# Designing a nanobody against a DUF4360 domain-containing protein

Acidic side chains are costly to pull out of water, while hydrophobic ones favor burial. How can a binder cover a surface that mixes the two? That is the problem at this site on a DUF4360 domain-containing protein from Pseudomonadota. Every structure and outcome here comes from computer prediction, not from experiment.

Target: MKYIPLLLTSAFLAACNGSATVSVDIEIEDLLFTDLTYDDLPFSDVSINGATFSGSGCPAGSGDMIVSPDKKSISVLLDDYIVDAGDGSGLVNRSKCDIAISLDIPEGYRAILMDADYRLAVDLTEGSLAEFTRQYFFSGGKSETFQDSWSGKLENLEVELPDRLGAYGGSLSECGQDVIFRSKTSLYASVPHDGETAFIAVDSLDFKSSAQFDYYLDYVVCD

Starting nanobody: QVQLVESGGGLVQAGGSLRLSCAASGFTDTPFKMAWYRQAPGKEREWVAAIWRYRGYTKYADSVKGRFTISRDNAKNTVYLQMNSLKPEDTAVYYCYVRGDGDYWGQGTQVTVSA

A model of the two together, with the target as the first chain:
Amino acid sequence: MKYIPLLLTSAFLAACNGSATVSVDIEIEDLLFTDLTYDDLPFSDVSINGATFSGSGCPAGSGDMIVSPDKKSISVLLDDYIVDAGDGSGLVNRSKCDIAISLDIPEGYRAILMDADYRLAVDLTEGSLAEFTRQYFFSGGKSETFQDSWSGKLENLEVELPDRLGAYGGSLSECGQDVIFRSKTSLYASVPHDGETAFIAVDSLDFKSSAQFDYYLDYVVCD
Amino acid sequence: QVQLVESGGGLVQAGGSLRLSCAASGFTDTPFKMAWYRQAPGKEREWVAAIWRYRGYTKYADSVKGRFTISRDNAKNTVYLQMNSLKPEDTAVYYCYVRGDGDYWGQGTQVTVSA
Repeated sequence: MKYIPLLLTSAFLAACNGSATVSVDIEIEDLLFTDLTYDDLPFSDVSINGATFSGSGCPAGSGDMIVSPDKKSISVLLDDYIVDAGDGSGLVNRSKCDIAISLDIPEGYRAILMDADYRLAVDLTEGSLAEFTRQYFFSGGKSETFQDSWSGKLENLEVELPDRLGAYGGSLSECGQDVIFRSKTSLYASVPHDGETAFIAVDSLDFKSSAQFDYYLDYVVCD
Repeated sequence: QVQLVESGGGLVQAGGSLRLSCAASGFTDTPFKMAWYRQAPGKEREWVAAIWRYRGYTKYADSVKGRFTISRDNAKNTVYLQMNSLKPEDTAVYYCYVRGDGDYWGQGTQVTVSA
């Protein structure tokens, strides 16, 4: 026991103390490694340099951004992104949020937007309508547009709304250099007359004070 | 059972202030929207102010903007209307409205503003 040079090996186990041990708990190491440097991620060279916000739904300076360590997930947090109609305040109202995210991508690569996720709160009385429109593109690239609407009587409806761009090959950036991802969204609410109301908001996953947009990216080799 | 209890109405001189309260009970979750409406004699009921459960989201009728403030205490499920710089044309019965699981109205509280 005293010599152990190893175990574990730990491989299998253990062990013990020593040394040995092997295992499970700690030291089954010599079975686990291949060369990680070989695939040491282009993400370490990706920079997400910031976001700018504009529009009545996200005025300048009103938002925040959280980026995952692998640079494949971006969460944008807003104070409020809400529109309502009715109650004598107007029959039709709209709010917009334009987000620009600056990325620095290593030479030989381009970004792809794969998916975007939203959570919405919708409340409509009889004959009322709400819509949410989303447009995505990298500057100089092709845009993708999604639209969803709700009508009729809906009480406090919570909606999880995915845009699955990956099924279409994704939205692609130009190769390398500084690229700008753009997300242009709008919320719309309307009522047939002042006796009715409409409400739609982009909400956070925990239904608290912040709106949250989640973007999922990938990075591919240029050709 | 949902119950709405309004209070705070009364007689006040022009330029004065009142604070209306509406305590809501019987809801399982925080109500989605709370609002105040008013009805003057011989007129139709009109919307005054609304507050949603989303922090900071409020709206006011043009006739009361800058003078009235709506607020809510979610721990007590209570909505308030602070009415400042009151005018004789603010004289009305004020009704609390709550939207959650259904639509609910209070019985109304009288506000009278004398010249």

Numbering runs sequentially along each chain, not by an antibody scheme. All mutations are in the binder, and each candidate is built on the baseline, the best design so far.

## 1. Position 52

Q: Trp52 in CDR2 packs against the target's Asp84 and Phe199. What does p.Trp52Glu do?

A: It ranks far lower, and no reliable binding pose emerges. Glutamate probably gives up the ring packing while bringing negative charge near an aspartate.

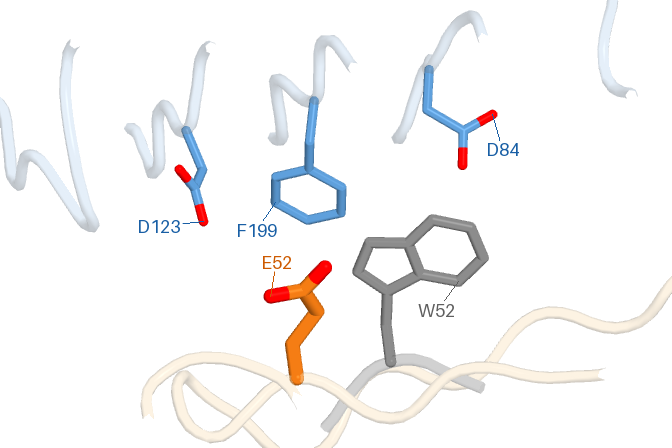
p.Trp52Glu near target Asp84, Asp123 and Phe199, with the old side chain gray, the new one orange and target residues blue. These views use one predicted model apiece and draw its polar contacts as dashes; the text follows the consensus of the predictions, so the two can differ.

## 2. Position 99

Q: Arg99 in CDR3 lies against the target's Asp123 and forms a salt bridge with it. How does p.Arg99Tyr fare?

A: It is predicted to bind far worse, with no dependable pose. Neutral tyrosine cannot form the salt bridge, a likely reason.

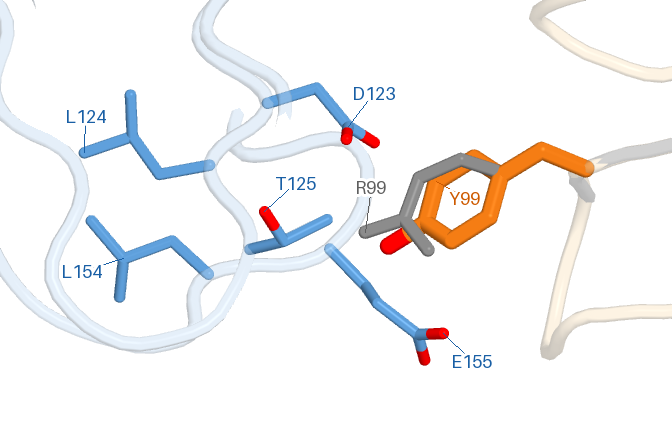
p.Arg99Tyr near target Asp123, Leu154 and Glu155.

## 3. Positions 53, 99 and 102

Q: Arg53 in CDR2 hydrogen-bonds to the target's Asn156, Arg99 pairs with its Asp123, and the backbone of Gly102 in CDR3 bonds to its Glu155. What follows from p.Arg53Leu/p.Arg99Lys/p.Gly102Lys?

A: The candidate underperforms badly in silico and cannot be placed with confidence. Keeping a positive charge at 99 is not enough here, though any of the mutations could be responsible.

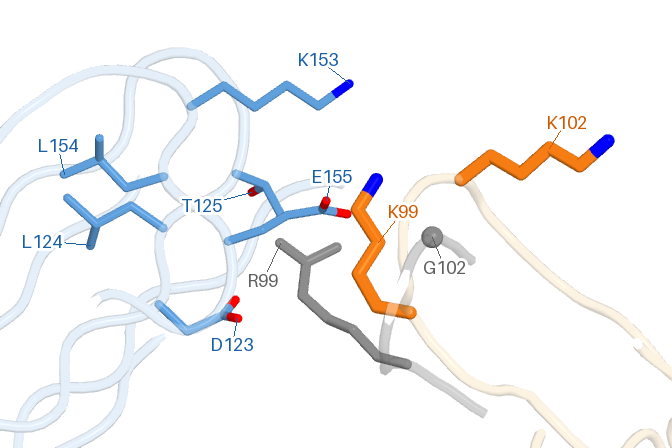
p.Arg99Lys and p.Gly102Lys near target Asp123, Leu154 and Glu155.

## 4. Position 32

Q: Phe32 in CDR1 rests on the target's Asp123 and Phe199. What about p.Phe32Leu?

A: It ranks about level, so the baseline stays. Leucine touches the same residues, suggesting that hydrophobic bulk can stand in for the ring. Elsewhere, binder Arg55 gains a hydrogen bond to target Ser210, Arg53 loses its bond, and binder Asp101 no longer sits near the like charge of target Glu155.

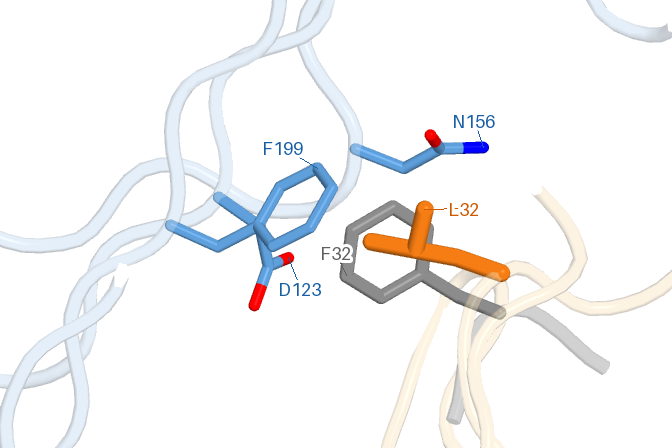
p.Phe32Leu near target Asp123, Asn156 and Phe199.

## 5. Positions 33, 54 and 101

Q: Lys33 in CDR1 forms a salt bridge with the target's Asp87, Tyr54 in CDR2 packs on its Ile82, Phe199 and Asp203, and Asp101 in CDR3 lies near its Glu155. Where does p.Lys33Arg/p.Tyr54Gln/p.Asp101Thr rank?

A: Far lower, and its pose is uncertain. Lost hydrophobic packing at 54 or a poor fit at 33 may outweigh any relief of repulsion at 101.

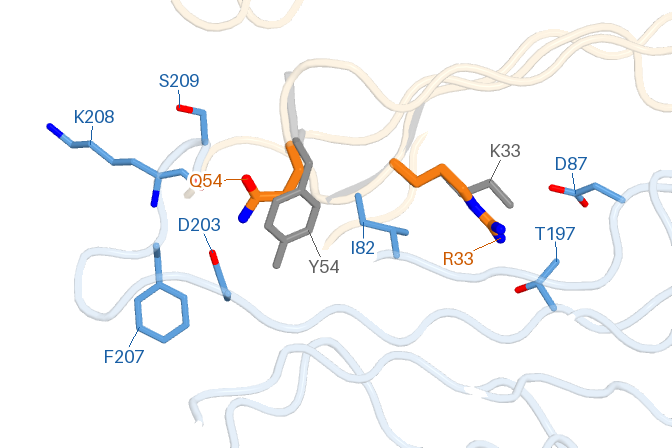
p.Tyr54Gln and p.Lys33Arg near target Ile82, Asp87 and Asp203.

## 6. Position 33

Q: With Lys33 paired to the target's Asp87, what is the effect of p.Lys33Ser alone?

A: The candidate is far inferior by the score and lacks a credible pose. Serine is short and uncharged, so the lost salt bridge probably matters.

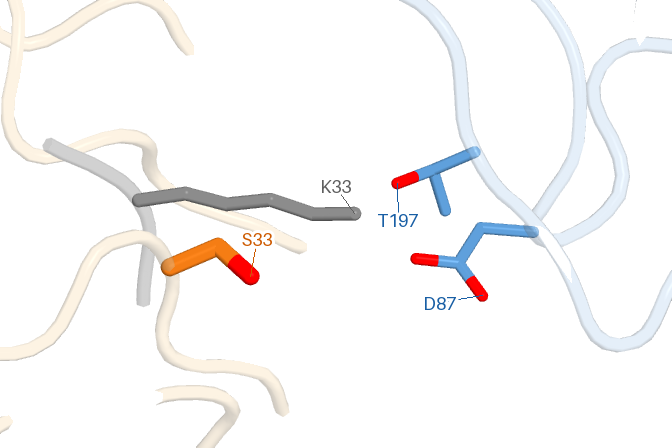
p.Lys33Ser near target Asp87 and Thr197.

## 7. Position 57

Q: Tyr57 in CDR2 packs on the target's Ile82, Asp84 and Phe199 and hydrogen-bonds to that aspartate. How does p.Tyr57Val compare?

A: Predicted binding is much worse, with no trustworthy pose. Valine is hydrophobic but lacks tyrosine's reach and hydroxyl, either of which may be needed.

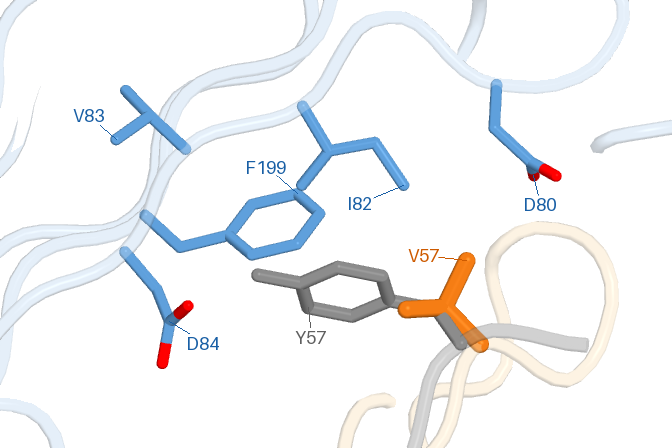
p.Tyr57Val near target Ile82, Asp84 and Phe199.

## 8. Positions 33, 53 and 57

Q: Lys33, Arg53 and Tyr57 bond to the target's Asp87, Asn156 and Asp84, respectively. What happens with p.Lys33Val/p.Arg53Ser/p.Tyr57Lys?

A: It ranks far below the baseline, without a settled pose. Lysine at 57 could in principle pair with an aspartate, but it does not rescue this combination, whose effects cannot be separated.

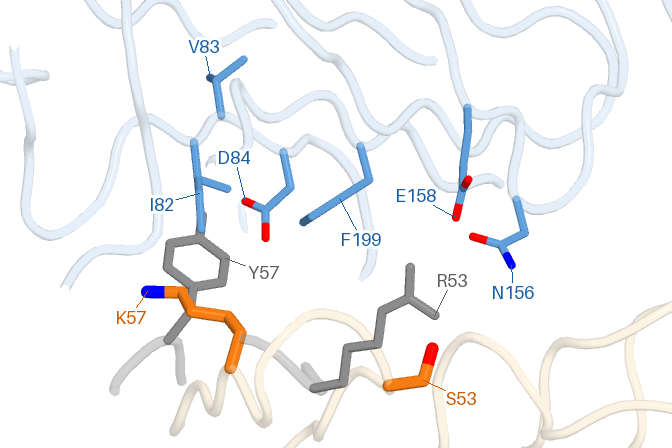
p.Tyr57Lys and p.Arg53Ser near target Asp84, Asn156 and Phe199.

## 9. Position 57

Q: Tyr57 spans the target's Ile82, Asp84 and Phe199. What does p.Tyr57Ala bring?

A: The candidate underperforms heavily in silico, and its placement is unresolved. With valine also faring poorly, the likely lesson is that this spot needs more than a small hydrophobic group.

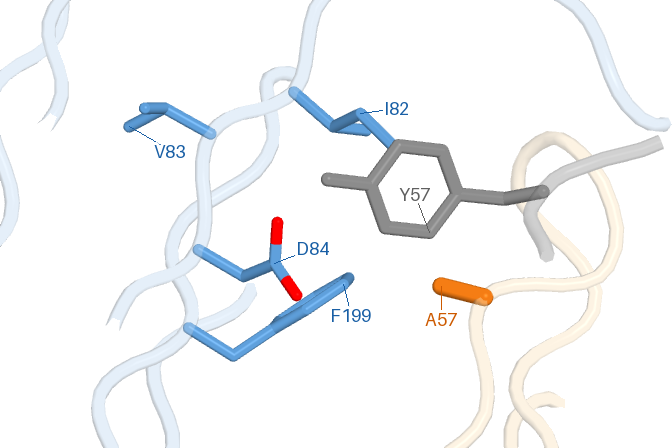
p.Tyr57Ala near target Ile82, Asp84 and Phe199.

## 10. Positions 53, 55 and 100

Q: Arg53 bonds to the target's Asn156, Arg55 in CDR2 grazes its Asp80 and Ser209, and Gly100 in CDR3 brushes its Glu155. How does p.Arg53Met/p.Arg55Met/p.Gly100Thr do?

A: It is inferior by the score, with no reliable pose. Losing the hydrogen bond at 53 or constraining the backbone at 100 might explain this, but no single mutation can be blamed.

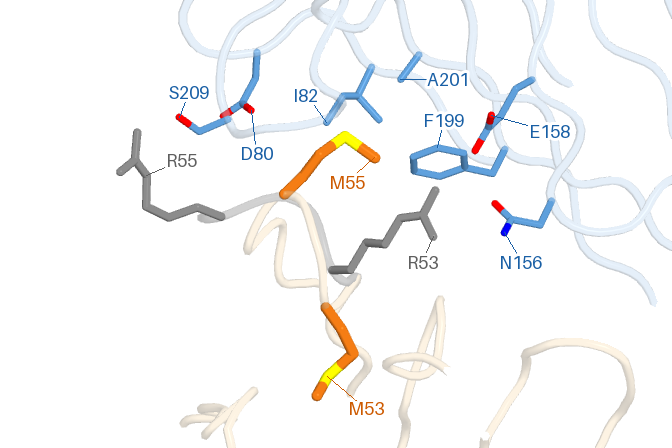
p.Arg55Met and p.Arg53Met near target Asp80, Asn156 and Ser209.

## 11. Position 59

Q: Lys59 in CDR2 packs and forms a salt bridge with the target's Asp84, and hydrogen-bonds to its Ser89. What does p.Lys59Arg change?

A: It is predicted to bind worse. The nanobody adopts a different pose, in which Arg59 packs on target Asp123 and Phe199 and pairs with that aspartate. Charge is conserved, so the bulkier tip may fit the original spot poorly.

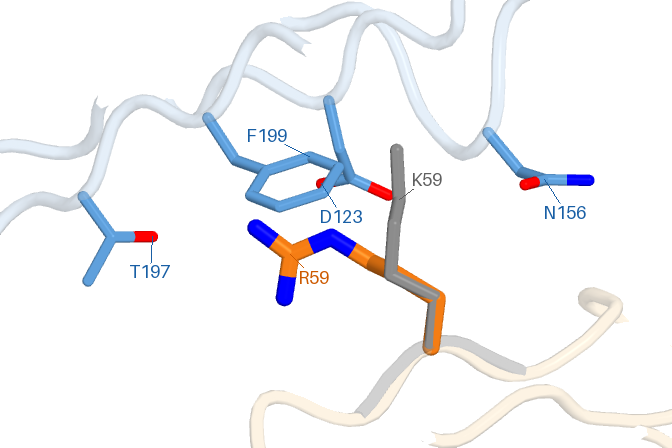
p.Lys59Arg near target Asp123 and Phe199, with the old binder laid onto the new pose.

## 12. Position 32

Q: Phe32 contacts the target's Asp123 and Phe199. Where does p.Phe32His land?

A: Far below the baseline in rank, with no convincing pose. Since leucine is tolerated and the more polar histidine is not, hydrophobicity seems to matter more than aromaticity.

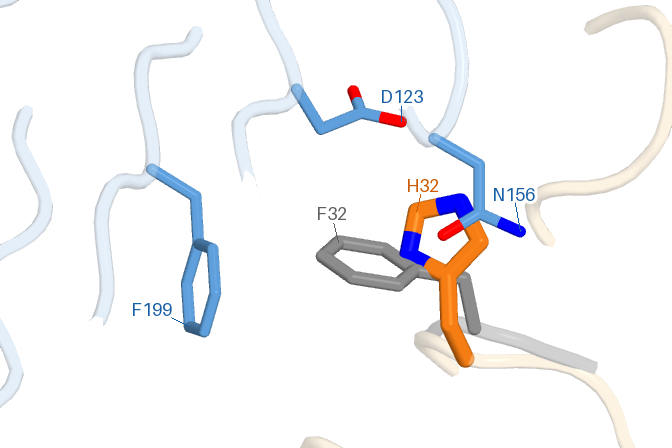
p.Phe32His near target Asp123, Asn156 and Phe199.

## 13. Position 55

Q: Arg55 makes only glancing contact with the target's Asp80 and Ser209. What comes of p.Arg55Gly?

A: It outperforms the baseline in silico and replaces it. Gly55 just brushes target Asp80, and binder Lys59 loses its packing on target Asp84. These contacts do not explain the gain; perhaps glycine lets CDR2 turn more easily.

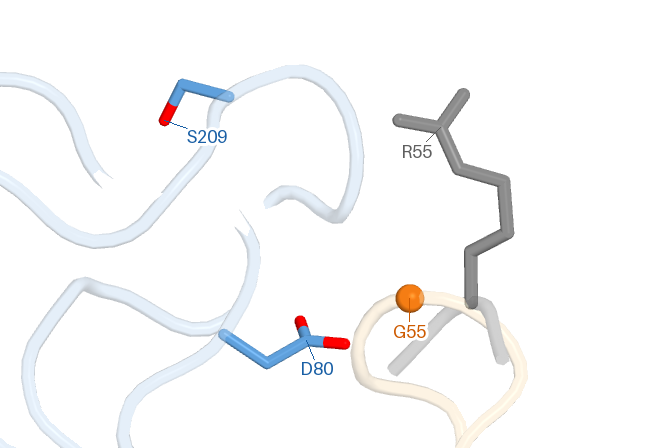
p.Arg55Gly near target Asp80 and Ser209.

## 14. Positions 52, 54 and 101

Q: In the Gly55 baseline, Trp52 packs on the target's Asp84 and Phe199, Tyr54 packs on its Ala121 and Phe199, and Asp101 has no steady contact. How does p.Trp52Tyr/p.Tyr54Ile/p.Asp101Gly compare?

A: It is superior by the score and becomes the baseline. Tyr52 keeps the contact with target Phe199, Ile54 packs on target Ala121, Phe199 and Asp203, and the Gly101 backbone hydrogen-bonds to target Glu155.

Binder Lys59 regains its packing and bonds to the backbone of target Gly86 and Asp87. In the binder's framework, Tyr37 loses its hydrogen bond to target Asp87, and Trp47 its contact with target Gly88. Smaller side chains and one less negative charge may allow a closer fit, but the credit belongs to the set.

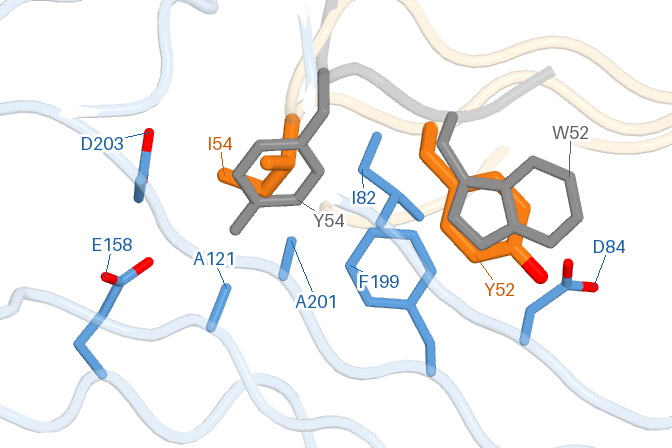
p.Tyr54Ile and p.Trp52Tyr near target Ala121, Phe199 and Asp203.

## 15. Position 52

Q: Tyr52 now packs on the target's Phe199. What does p.Tyr52Pro do?

A: It ranks much lower and yields no dependable pose. Proline removes the aromatic ring and may distort the CDR2 backbone.

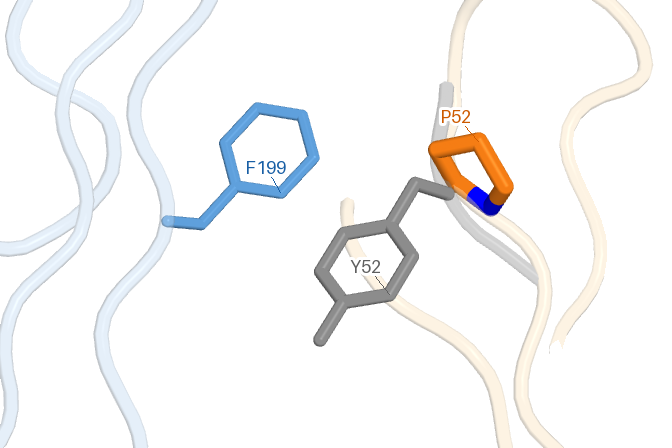
p.Tyr52Pro near target Phe199.

## What this target wants

The best design is candidate 14, which carries p.Trp52Tyr/p.Tyr54Ile/p.Arg55Gly/p.Asp101Gly. It is predicted to bind far better than the start, although its modelled interface is only moderately confident.

Final nanobody: QVQLVESGGGLVQAGGSLRLSCAASGFTDTPFKMAWYRQAPGKEREWVAAIYRIGGYTKYADSVKGRFTISRDNAKNTVYLQMNSLKPEDTAVYYCYVRGGGDYWGQGTQVTVSA

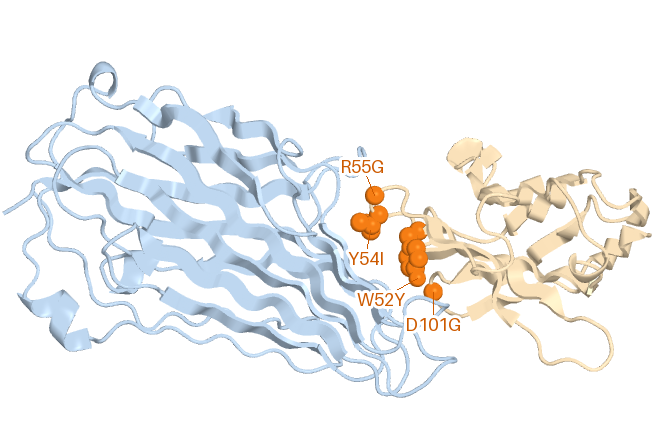
The final complex, with the target pale blue, the binder pale orange and side chains that differ from the start as orange spheres.

The predictions favor hydrophobic cover for the target's Phe199: phenylalanine or leucine at binder position 32, an aromatic ring at 52, isoleucine at 54 (tested only in combination), and tyrosine at 57, which also bonds to target Asp84.

Around that core, they favor positive side chains matched to the target's acids. Binder Lys33 pairs with Asp87, Lys59 with Asp84, Arg99 with Asp123 and, in the final model, Arg53 with Glu158. Glycine suits binder position 55, and the glycines at 100 to 102 offer backbone hydrogen bonds to target Glu155.

The predictions argue against glutamate or proline at 52, histidine at 32, small residues at 57, and removing the charge at 33 or 99. Even arginine for lysine at 59 ranks lower, so the shape of a charged side chain appears to matter along with its sign.